A methionine in one of the target's helices lies at the center of the site, where every CDR of the starting nanobody reaches it. The target is a Rap1a/Tai family immunity protein from Pseudomonas.

Target sequence: MKKIKWAVAAALLMSGQAWSATGNDLISWVPSYERDAMTWESGMLLGYVSGASNMLNGVVFCAPKATNGQNTAIVIKFLKNNPERWGEDATSLVYDALTNSYPKCKKA

Starting nanobody: QVQLQESGGGLVQAGGSLRLSCAASGNLEYVAAMGWYRQAPGKERELVAGIYGDGRLIYADSVKGRFTISRDNAKNTVYLQMNSLKPEDTAVYYCAVLRLRVGTKITFDPYWGQGTQVTVSS

Predicted complex (target, then binder):
């Protein structure tokens, strides 16, 4: 296995270099995740969505009770409903899925 | 656009403690995360600890239970309390801020401090 999963985690947390994952990468990981398989792919999907959502929650949308599992389920549903968008940037797809599902934070 | 000033590094004996501080200023809209990275000579920069905009904390496994990150919201300052220091903690410690940018793509733009040296002797 390549060490690609570490680059995704670093990019989402604090690196200056984002991994250029797409919706095609996200959807390719979904079958293992939905089977509850303890695989590289299942971990990548959960990790990617959770990393992105943790950076967005409290910033652009406000869902203090949302869980990583709930957010992943929302992203999976969004991807399955929008196959024409799978070529798009993965972070942008996660952003759209979650901001369409949760209320915007109020501006001060 | 974002200025970060670290302080609190230095030389300490193994088993000792240090407290790092990072004061952030400038444009602090849409800060998605603040935290600490470290880089030892010849090694890649690695995440040490972070705090998300909603207050959630994250730690590298190597420091869990020994280091504590905290934030003073009024001062836009993040702290790293480092206890039970080991020689392998020797590194330059960098404060970082990630700002969310919404454009044609969604990006998290990093801003780095200049770093502060932490040296742990036997």
């Amino acid at each position: 296995m390549k060490k690609i999963k570490w680059a995704v985690a670093a990019a989402l947390l604090m690196s200056g270099q984002a991994w250029s994952a797409t919706g095609n990468d996200l959807i390719s990981w979904v079958p293992s995740y939905e089977r509850d398989a303890m695989t590289w792919e299942s971990g990548m999907l959960l990790g990617y969505v959770s990393g992105a959502s943790n950076m967005l929650n409290g910033v652009v949308f406000c869902a203090p009770k949302a869980t990583n599992g709930q957010n992943t389920a929302i992203v999976i549903k969004f991807l399955k409903n929008n196959p024409e968008r799978w070529g798009e940037d993965a972070t942008s797809l996660v952003y759209d899925a979650l901001t369409n599902s949760y209320p915007k934070c109020k501006k001060a | 656009q974002v200025q970060l000033q670290e302080s609190g590094g230095g030389l300490v004996q193994a088993g000792g403690s240090l407290r790092l501080s990072c004061a952030a200023s400038g444009n602090l809209e849409y800060v998605a995360a603040m935290g600490w990275y470290r880089q030892a000579p010849g090694k890649e920069r690695e995440l040490v600890a972070g705090i998300y905009g909603d207050g959630r904390l994250i730690y590298a496994d190597s420091v869990k239970g020994r280091f504590t990150i905290s934030r003073d919201n009024a001062k836009n300052t993040v702290y790293l309390q480092m206890n039970s220091l080991k020689p392998e903690d020797t590194a330059v410690y960098y404060c970082a801020v990630l700002r969310l940018r919404v454009g044609t793509k969604i990006t998290f733009d990093p801003y780095w401090g200049q770093g502060t040296q932490v040296t742990v002797s036997s």

All structures and mutation effects described here are inferred by computation, not measured. The central methionine is target M55, and numbering runs sequentially along each chain rather than following an antibody scheme. Each design mutates the baseline, meaning the best binder so far, which is initially the starting nanobody.

## Design 1: Y52D and P110T

In the binder, Y52 of CDR2 rests against target N54 and M55, and P110 of CDR3 meets target G16. Note: Y52D with P110T is expected to weaken the complex greatly. No reliable binding geometry emerges. Aspartate probably covers methionine poorly compared with an aromatic ring, while losing proline may loosen CDR3.

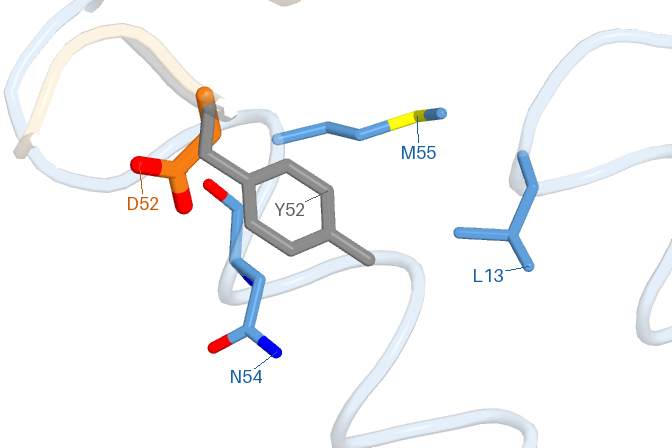
Y52D is overlaid on the baseline pose near target L13, N54 and M55, with the old side chain gray, the new one orange and target residues blue. Each close-up shows one of several predicted models, with close polar atoms joined by dashes; the text counts only contacts that most of the models share.

## Design 2: Y30H and I106P

Binder Y30, in CDR1, touches target V59 and V60. Binder I106, in CDR3, lies against target T91, S92 and Y95, and its backbone hydrogen-bonds to S92. Y30H with I106P is likely a major setback, and the binder's placement becomes uncertain. Proline lacks a backbone NH and restricts loop shape, which may disturb this contact, although histidine could also contribute.

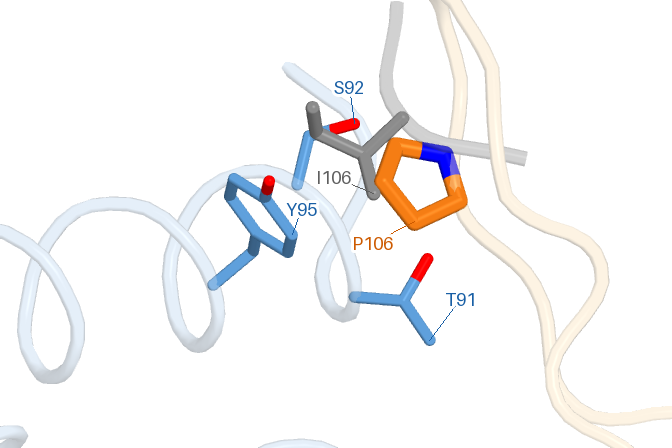
I106P is shown beside target T91, S92 and Y95.

## Design 3: A32L and D54F

Binder A32, in CDR1, contacts target M55, and binder D54, in CDR2, contacts target N57. A32L with D54F leaves the nanobody a much weaker predicted binder, without a dependable pose. Both side chains grow, and crowding is plausible where alanine already reaches M55.

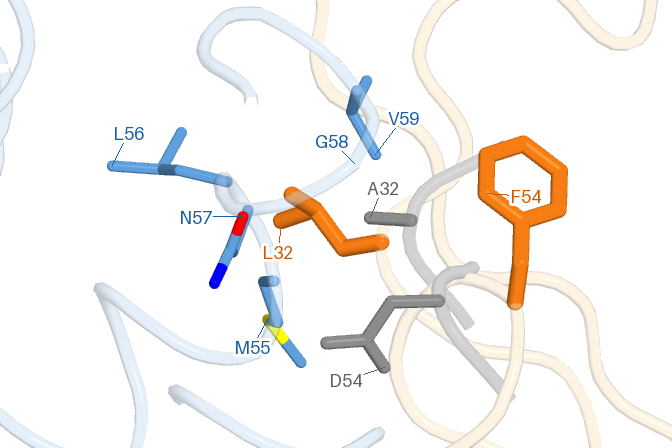
D54F and A32L are overlaid on the baseline pose near target M55 and N57.

## Design 4: V31T and F108G

Binder V31, in CDR1, only grazes target V59, whereas F108, in CDR3, covers target M55 and L56. Note: V31T with F108G is expected to weaken the complex severely. The partners find no convincing arrangement. Threonine roughly preserves valine's shape, so removing the ring from a hydrophobic patch is the likelier cause.

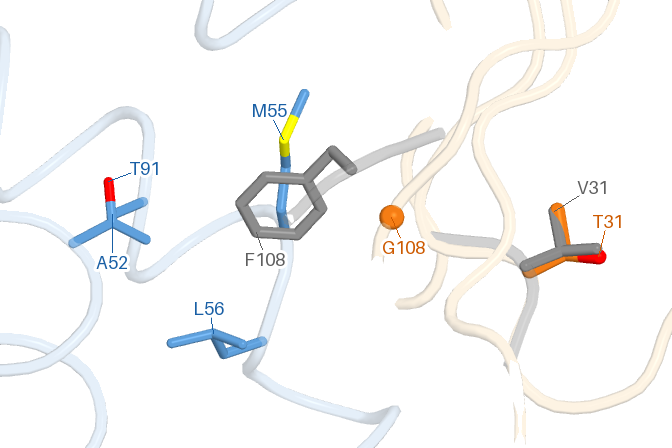
F108G and V31T are overlaid on the baseline pose, with target A52, M55, L56 and T91 drawn.

## Design 5: D54G and P110S

These mutations replace binder D54, next to target N57, and binder P110, next to target G16. D54G with P110S is likely a large step backward, and the binding mode is unresolved. Gaining glycine and losing proline both add backbone freedom, which may make the loops costlier to order on binding.

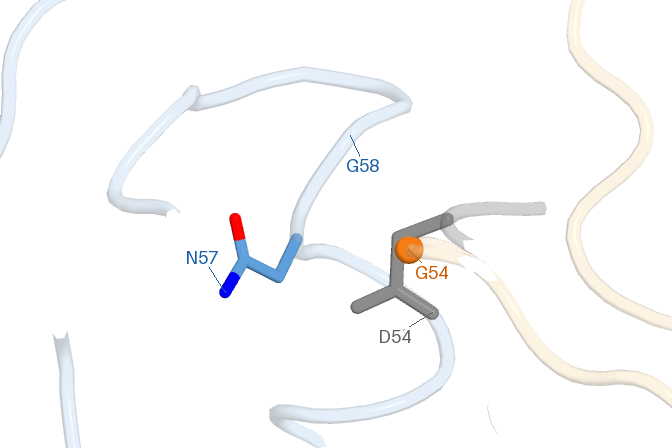
D54G is overlaid on the baseline pose beside target N57 and G58.

## Design 6: Y30D and F108L

Both positions start out aromatic, with binder Y30 against target V59 and V60 and binder F108 against target M55 and L56. Y30D with F108L leaves the nanobody a far weaker binder in the prediction. No trustworthy complex forms. Leucine may fill the space less fully than phenylalanine, or aspartate's charge may be unwelcome beside the valines.

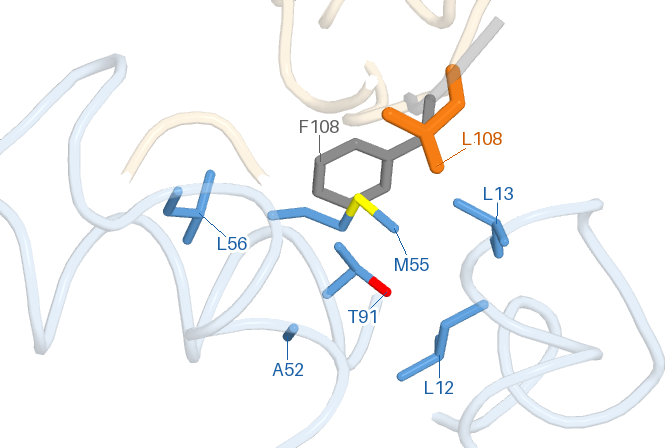
F108L is shown among target L12, L13, A52, M55, L56 and T91.

## Design 7: V97L and K105S

Within the binder's CDR3, V97 has no consistent contact with the target, and K105 merely brushes target S92. Note: V97L with K105S is expected to weaken the complex sharply. The binder cannot be placed with confidence. The contacts do not explain this, though an indirect effect on CDR3 shape is possible.

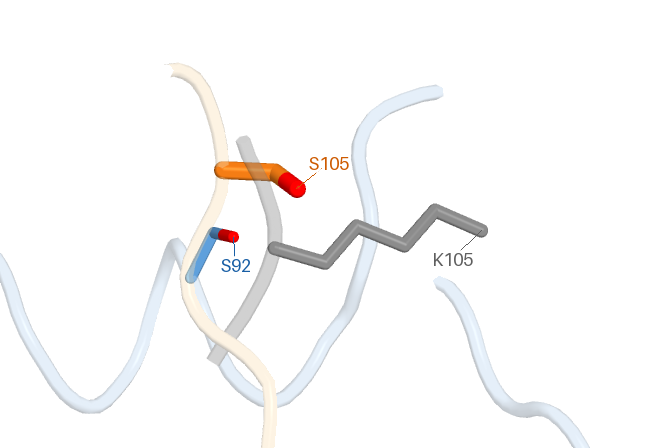
K105S is shown next to target S92.

## Design 8: G53A and D54R

In the binder's CDR2, G53 makes no lasting target contact, and D54 touches target N57. G53A with D54R is likely an improvement.

Binder R54 keeps the N57 contact and extends to target G58 and P64, while binder A53 lightly touches target N57, G58 and V59. Binder L100, in CDR3, also gains target V59. Arginine's long, flexible side chain may follow this target loop better than aspartate, phenylalanine or glycine, and alanine may steady CDR2. Their contributions cannot be separated, and both enter the baseline.

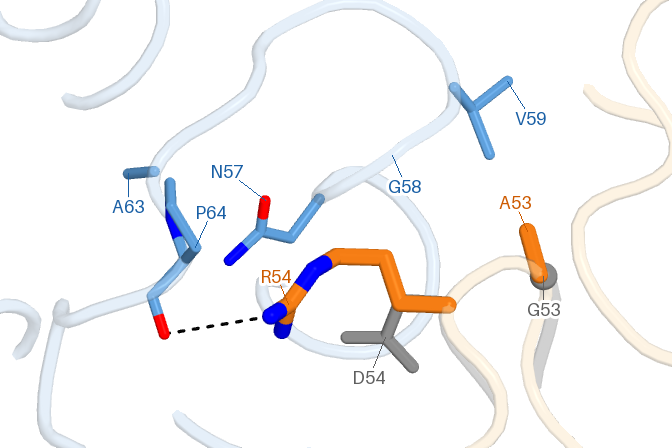
D54R and G53A are shown along target N57, G58, V59, A63 and P64.

## Design 9: Y30N and L98H

Binder Y30 now contacts target V59, and L98, in CDR3, lies against target M14 and M55. Y30N with L98H leaves the nanobody a stronger predicted binder.

The binder settles into a different position. Its N30 retains target V59, and its H98 retains target M55 but not M14. Binder F108 gains target T91, while binder I106 loses its backbone hydrogen bond to target S92. A better overall fit may outweigh these losses, though the contacts give no clear explanation. Evidently position 30 need not be aromatic. Both mutations are carried forward.

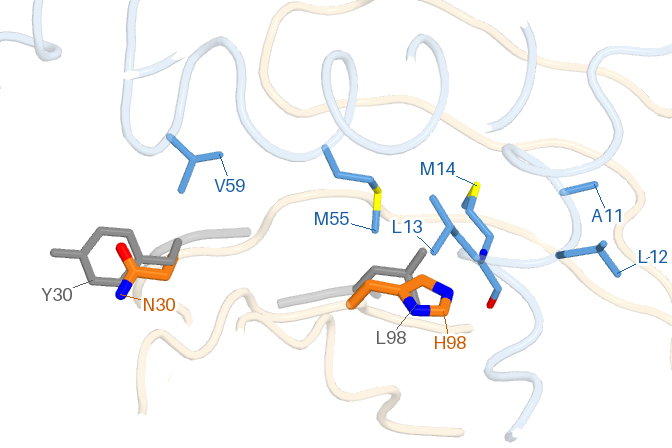
L98H and Y30N are shown with target L13, M14, M55 and V59.

## Design 10: M34L and I106R

Binder M34, in CDR1, does not regularly touch the target, while I106 still sits against target T91, S92 and Y95. Note: M34L with I106R is expected to weaken the complex considerably. The modelled arrangement is unreliable. A long, charged side chain probably substitutes poorly for compact isoleucine on this helix, although M34L could disturb the nanobody's own packing.

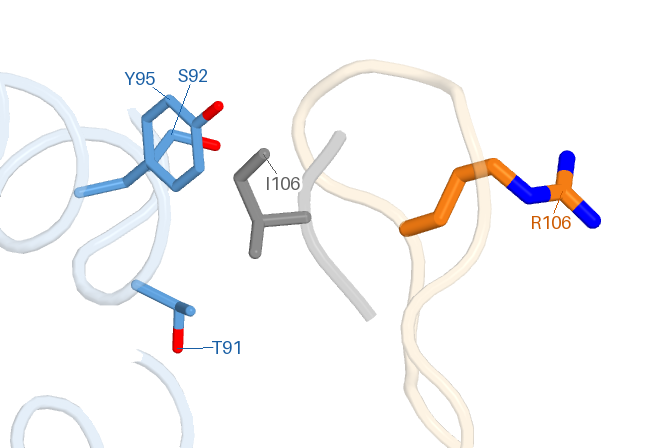
I106R is overlaid on the baseline pose near target T91, S92 and Y95.

## Design 11: A32I and F108R

Binder A32 and F108 both contact target M55, with F108 also reaching target L56 and T91. A32I with F108R is likely a severe setback, and no clear pose results. Arginine would bring charge into a largely nonpolar patch, and isoleucine, like leucine earlier, may be too bulky at position 32.

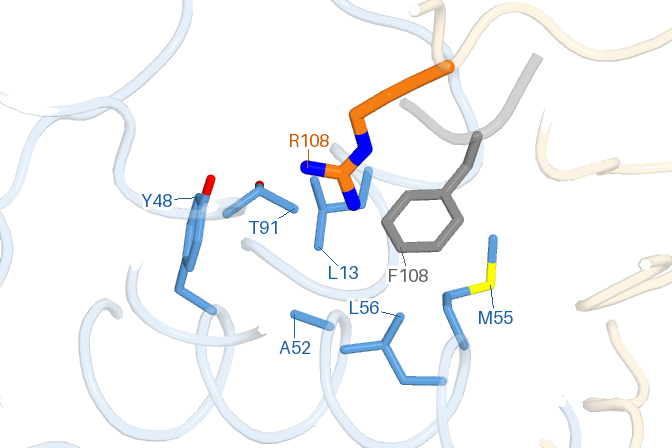
F108R is overlaid on the baseline pose near target A52, M55, L56 and T91.

## Design 12: A53M and I106A

Binder A53 skims target N57, G58 and V59, and binder I106 leans on target T91, S92 and Y95. A53M with I106A leaves the nanobody a much poorer predicted binder, with no well-defined placement. Methionine may crowd the target loop, while alanine probably cannot cover the helix surface as isoleucine does.

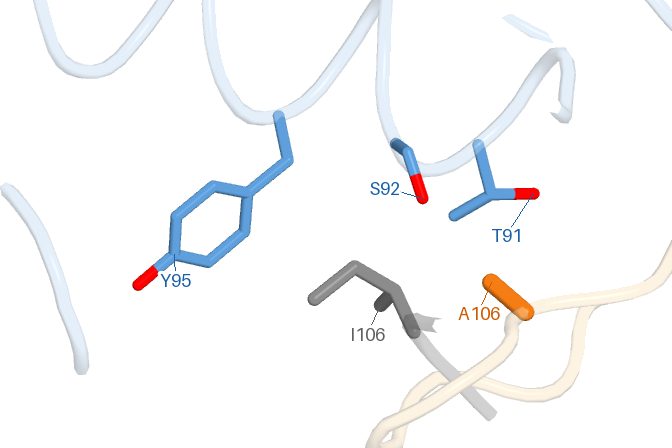
I106A is shown beside target T91, S92 and Y95.

## Design 13: G50S and V102I

Binder G50, in CDR2, makes no stable target contact, and V102, in CDR3, touches target Y95. Note: G50S with V102I is expected to leave the complex essentially unchanged.

Binder S50 still does not engage the target, and I102 keeps target Y95, as might be expected of a similar branched side chain. Elsewhere, binder I58 meets target A7 and binder D61 forms a salt bridge with target K5, but binder L100 loses target V60. These changes may offset one another, and neither mutation is kept.

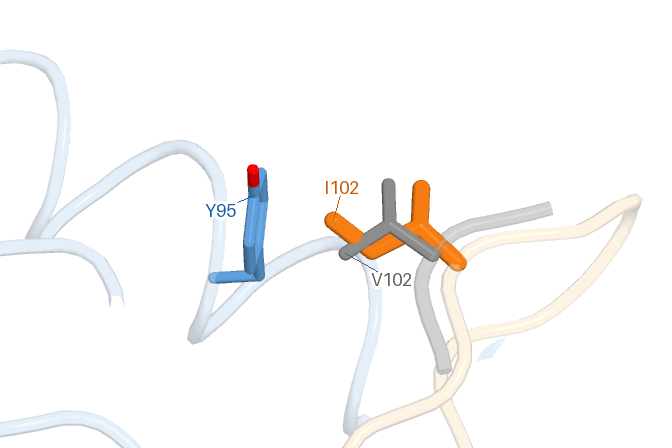
V102I is shown against target Y95.

## Design 14: Y52R and F108Y

Binder Y52 covers target N54 and M55, and binder F108 covers target M55, L56 and T91. Y52R with F108Y is likely a setback.

Binder R52 only brushes target N54. Binder Y108 contacts target L13 and M55 and hydrogen-bonds to the M55 backbone, but gives up L56 and T91. As the nanobody moves, its V102 reaches target T91, its G103 backbone hydrogen-bonds to that residue, and its I106 meets target A52. However, CDR1 loses its contacts with target V59 and M55. The new hydrogen bonds apparently cannot repay the lost packing, and the baseline stands.

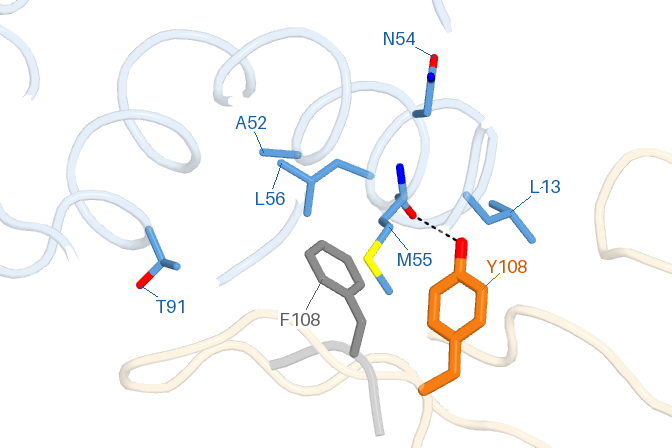
F108Y is shown among target L13, A52, N54, M55, L56 and T91.

## Design 15: G50P and I58Q

Neither G50 nor I58, both in the binder's CDR2, maintains a target contact in the baseline. G50P with I58Q leaves the nanobody a stronger binder by prediction.

Binder P50 now rests against target W6 and L13, and binder Q58 also meets W6, while binder H98 loses target M55. Proline offers a nonpolar ring that glycine and serine lack, and glutamine can lie along a tryptophan face. Engaging this helix probably explains the gain, though neither mutation is isolated. Both join the baseline.

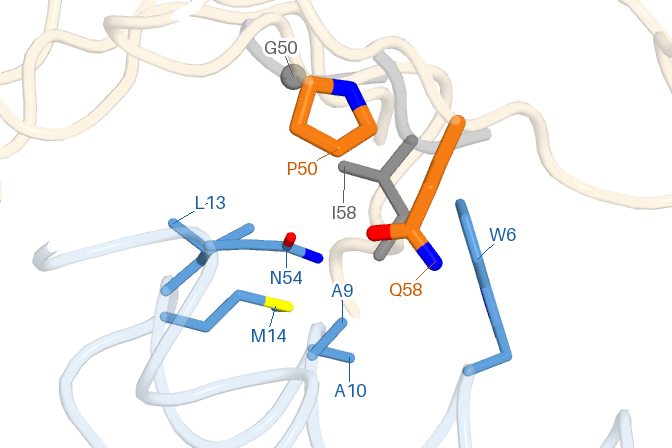
I58Q and G50P are shown near target W6, A9, A10 and L13.

## Design 16: A33L and R56P

Binder A33, in CDR1, contacts target M55, and R56, in CDR2, hydrogen-bonds to target N54. Note: A33L with R56P is expected to weaken the complex greatly. The pose can no longer be trusted. Leucine may crowd M55, while proline removes the hydrogen-bonding side chain and may distort CDR2.

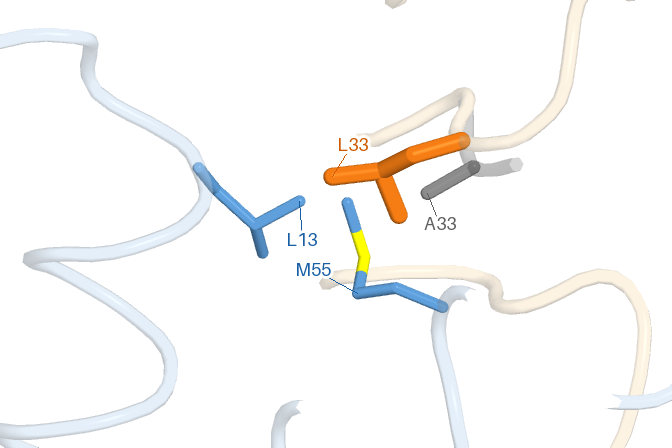
A33L is overlaid on the baseline pose beside target L13 and M55.

## The resulting binder

Design 15 is the best overall, carrying Y30N, G50P, G53A, D54R, I58Q and L98H. Its modelled interface is confident, and it is predicted to bind far better than the starting nanobody.

Final sequence: QVQLQESGGGLVQAGGSLRLSCAASGNLENVAAMGWYRQAPGKERELVAPIYARGRLQYADSVKGRFTISRDNAKNTVYLQMNSLKPEDTAVYYCAVHRLRVGTKITFDPYWGQGTQVTVSS

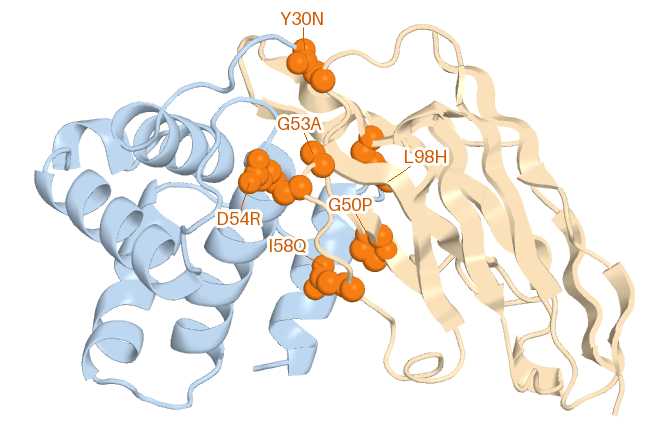
The whole final complex is shown with the target pale blue, the binder pale orange and side chains that differ from the start as orange spheres.

## What the target favors

The predictions favor close, largely nonpolar packing around target M55, with aromatic Y52 and F108 and small A32 and A33 on the binder. Branched hydrophobic side chains suit the rest of CDR3's footprint: binder L100 on target L56, V59 and V60, valine or isoleucine at 102 on target Y95, and I106 on target T91, S92 and Y95.

Around this core, the favored binder extends R54 along the target's N57 to P64 loop, with a small residue at 53, and keeps the hydrogen bond from R56 to target N54. Binder N30 suffices beside target V59. Binder P50, Q58 and framework L47 engage the helix bearing target W6 and L13, while binder H98 hydrogen-bonds to the L13 backbone.

Because every mutation comes paired with another, the cautions are tentative. The predictions disfavor bulk at binder positions 32, 33 and 53, charge at 52, 106 and 108, smaller side chains at 106 and 108, proline at 56 or 106, and loss of P110. Even a new hydrogen bond appears a poor trade for packing around target M55.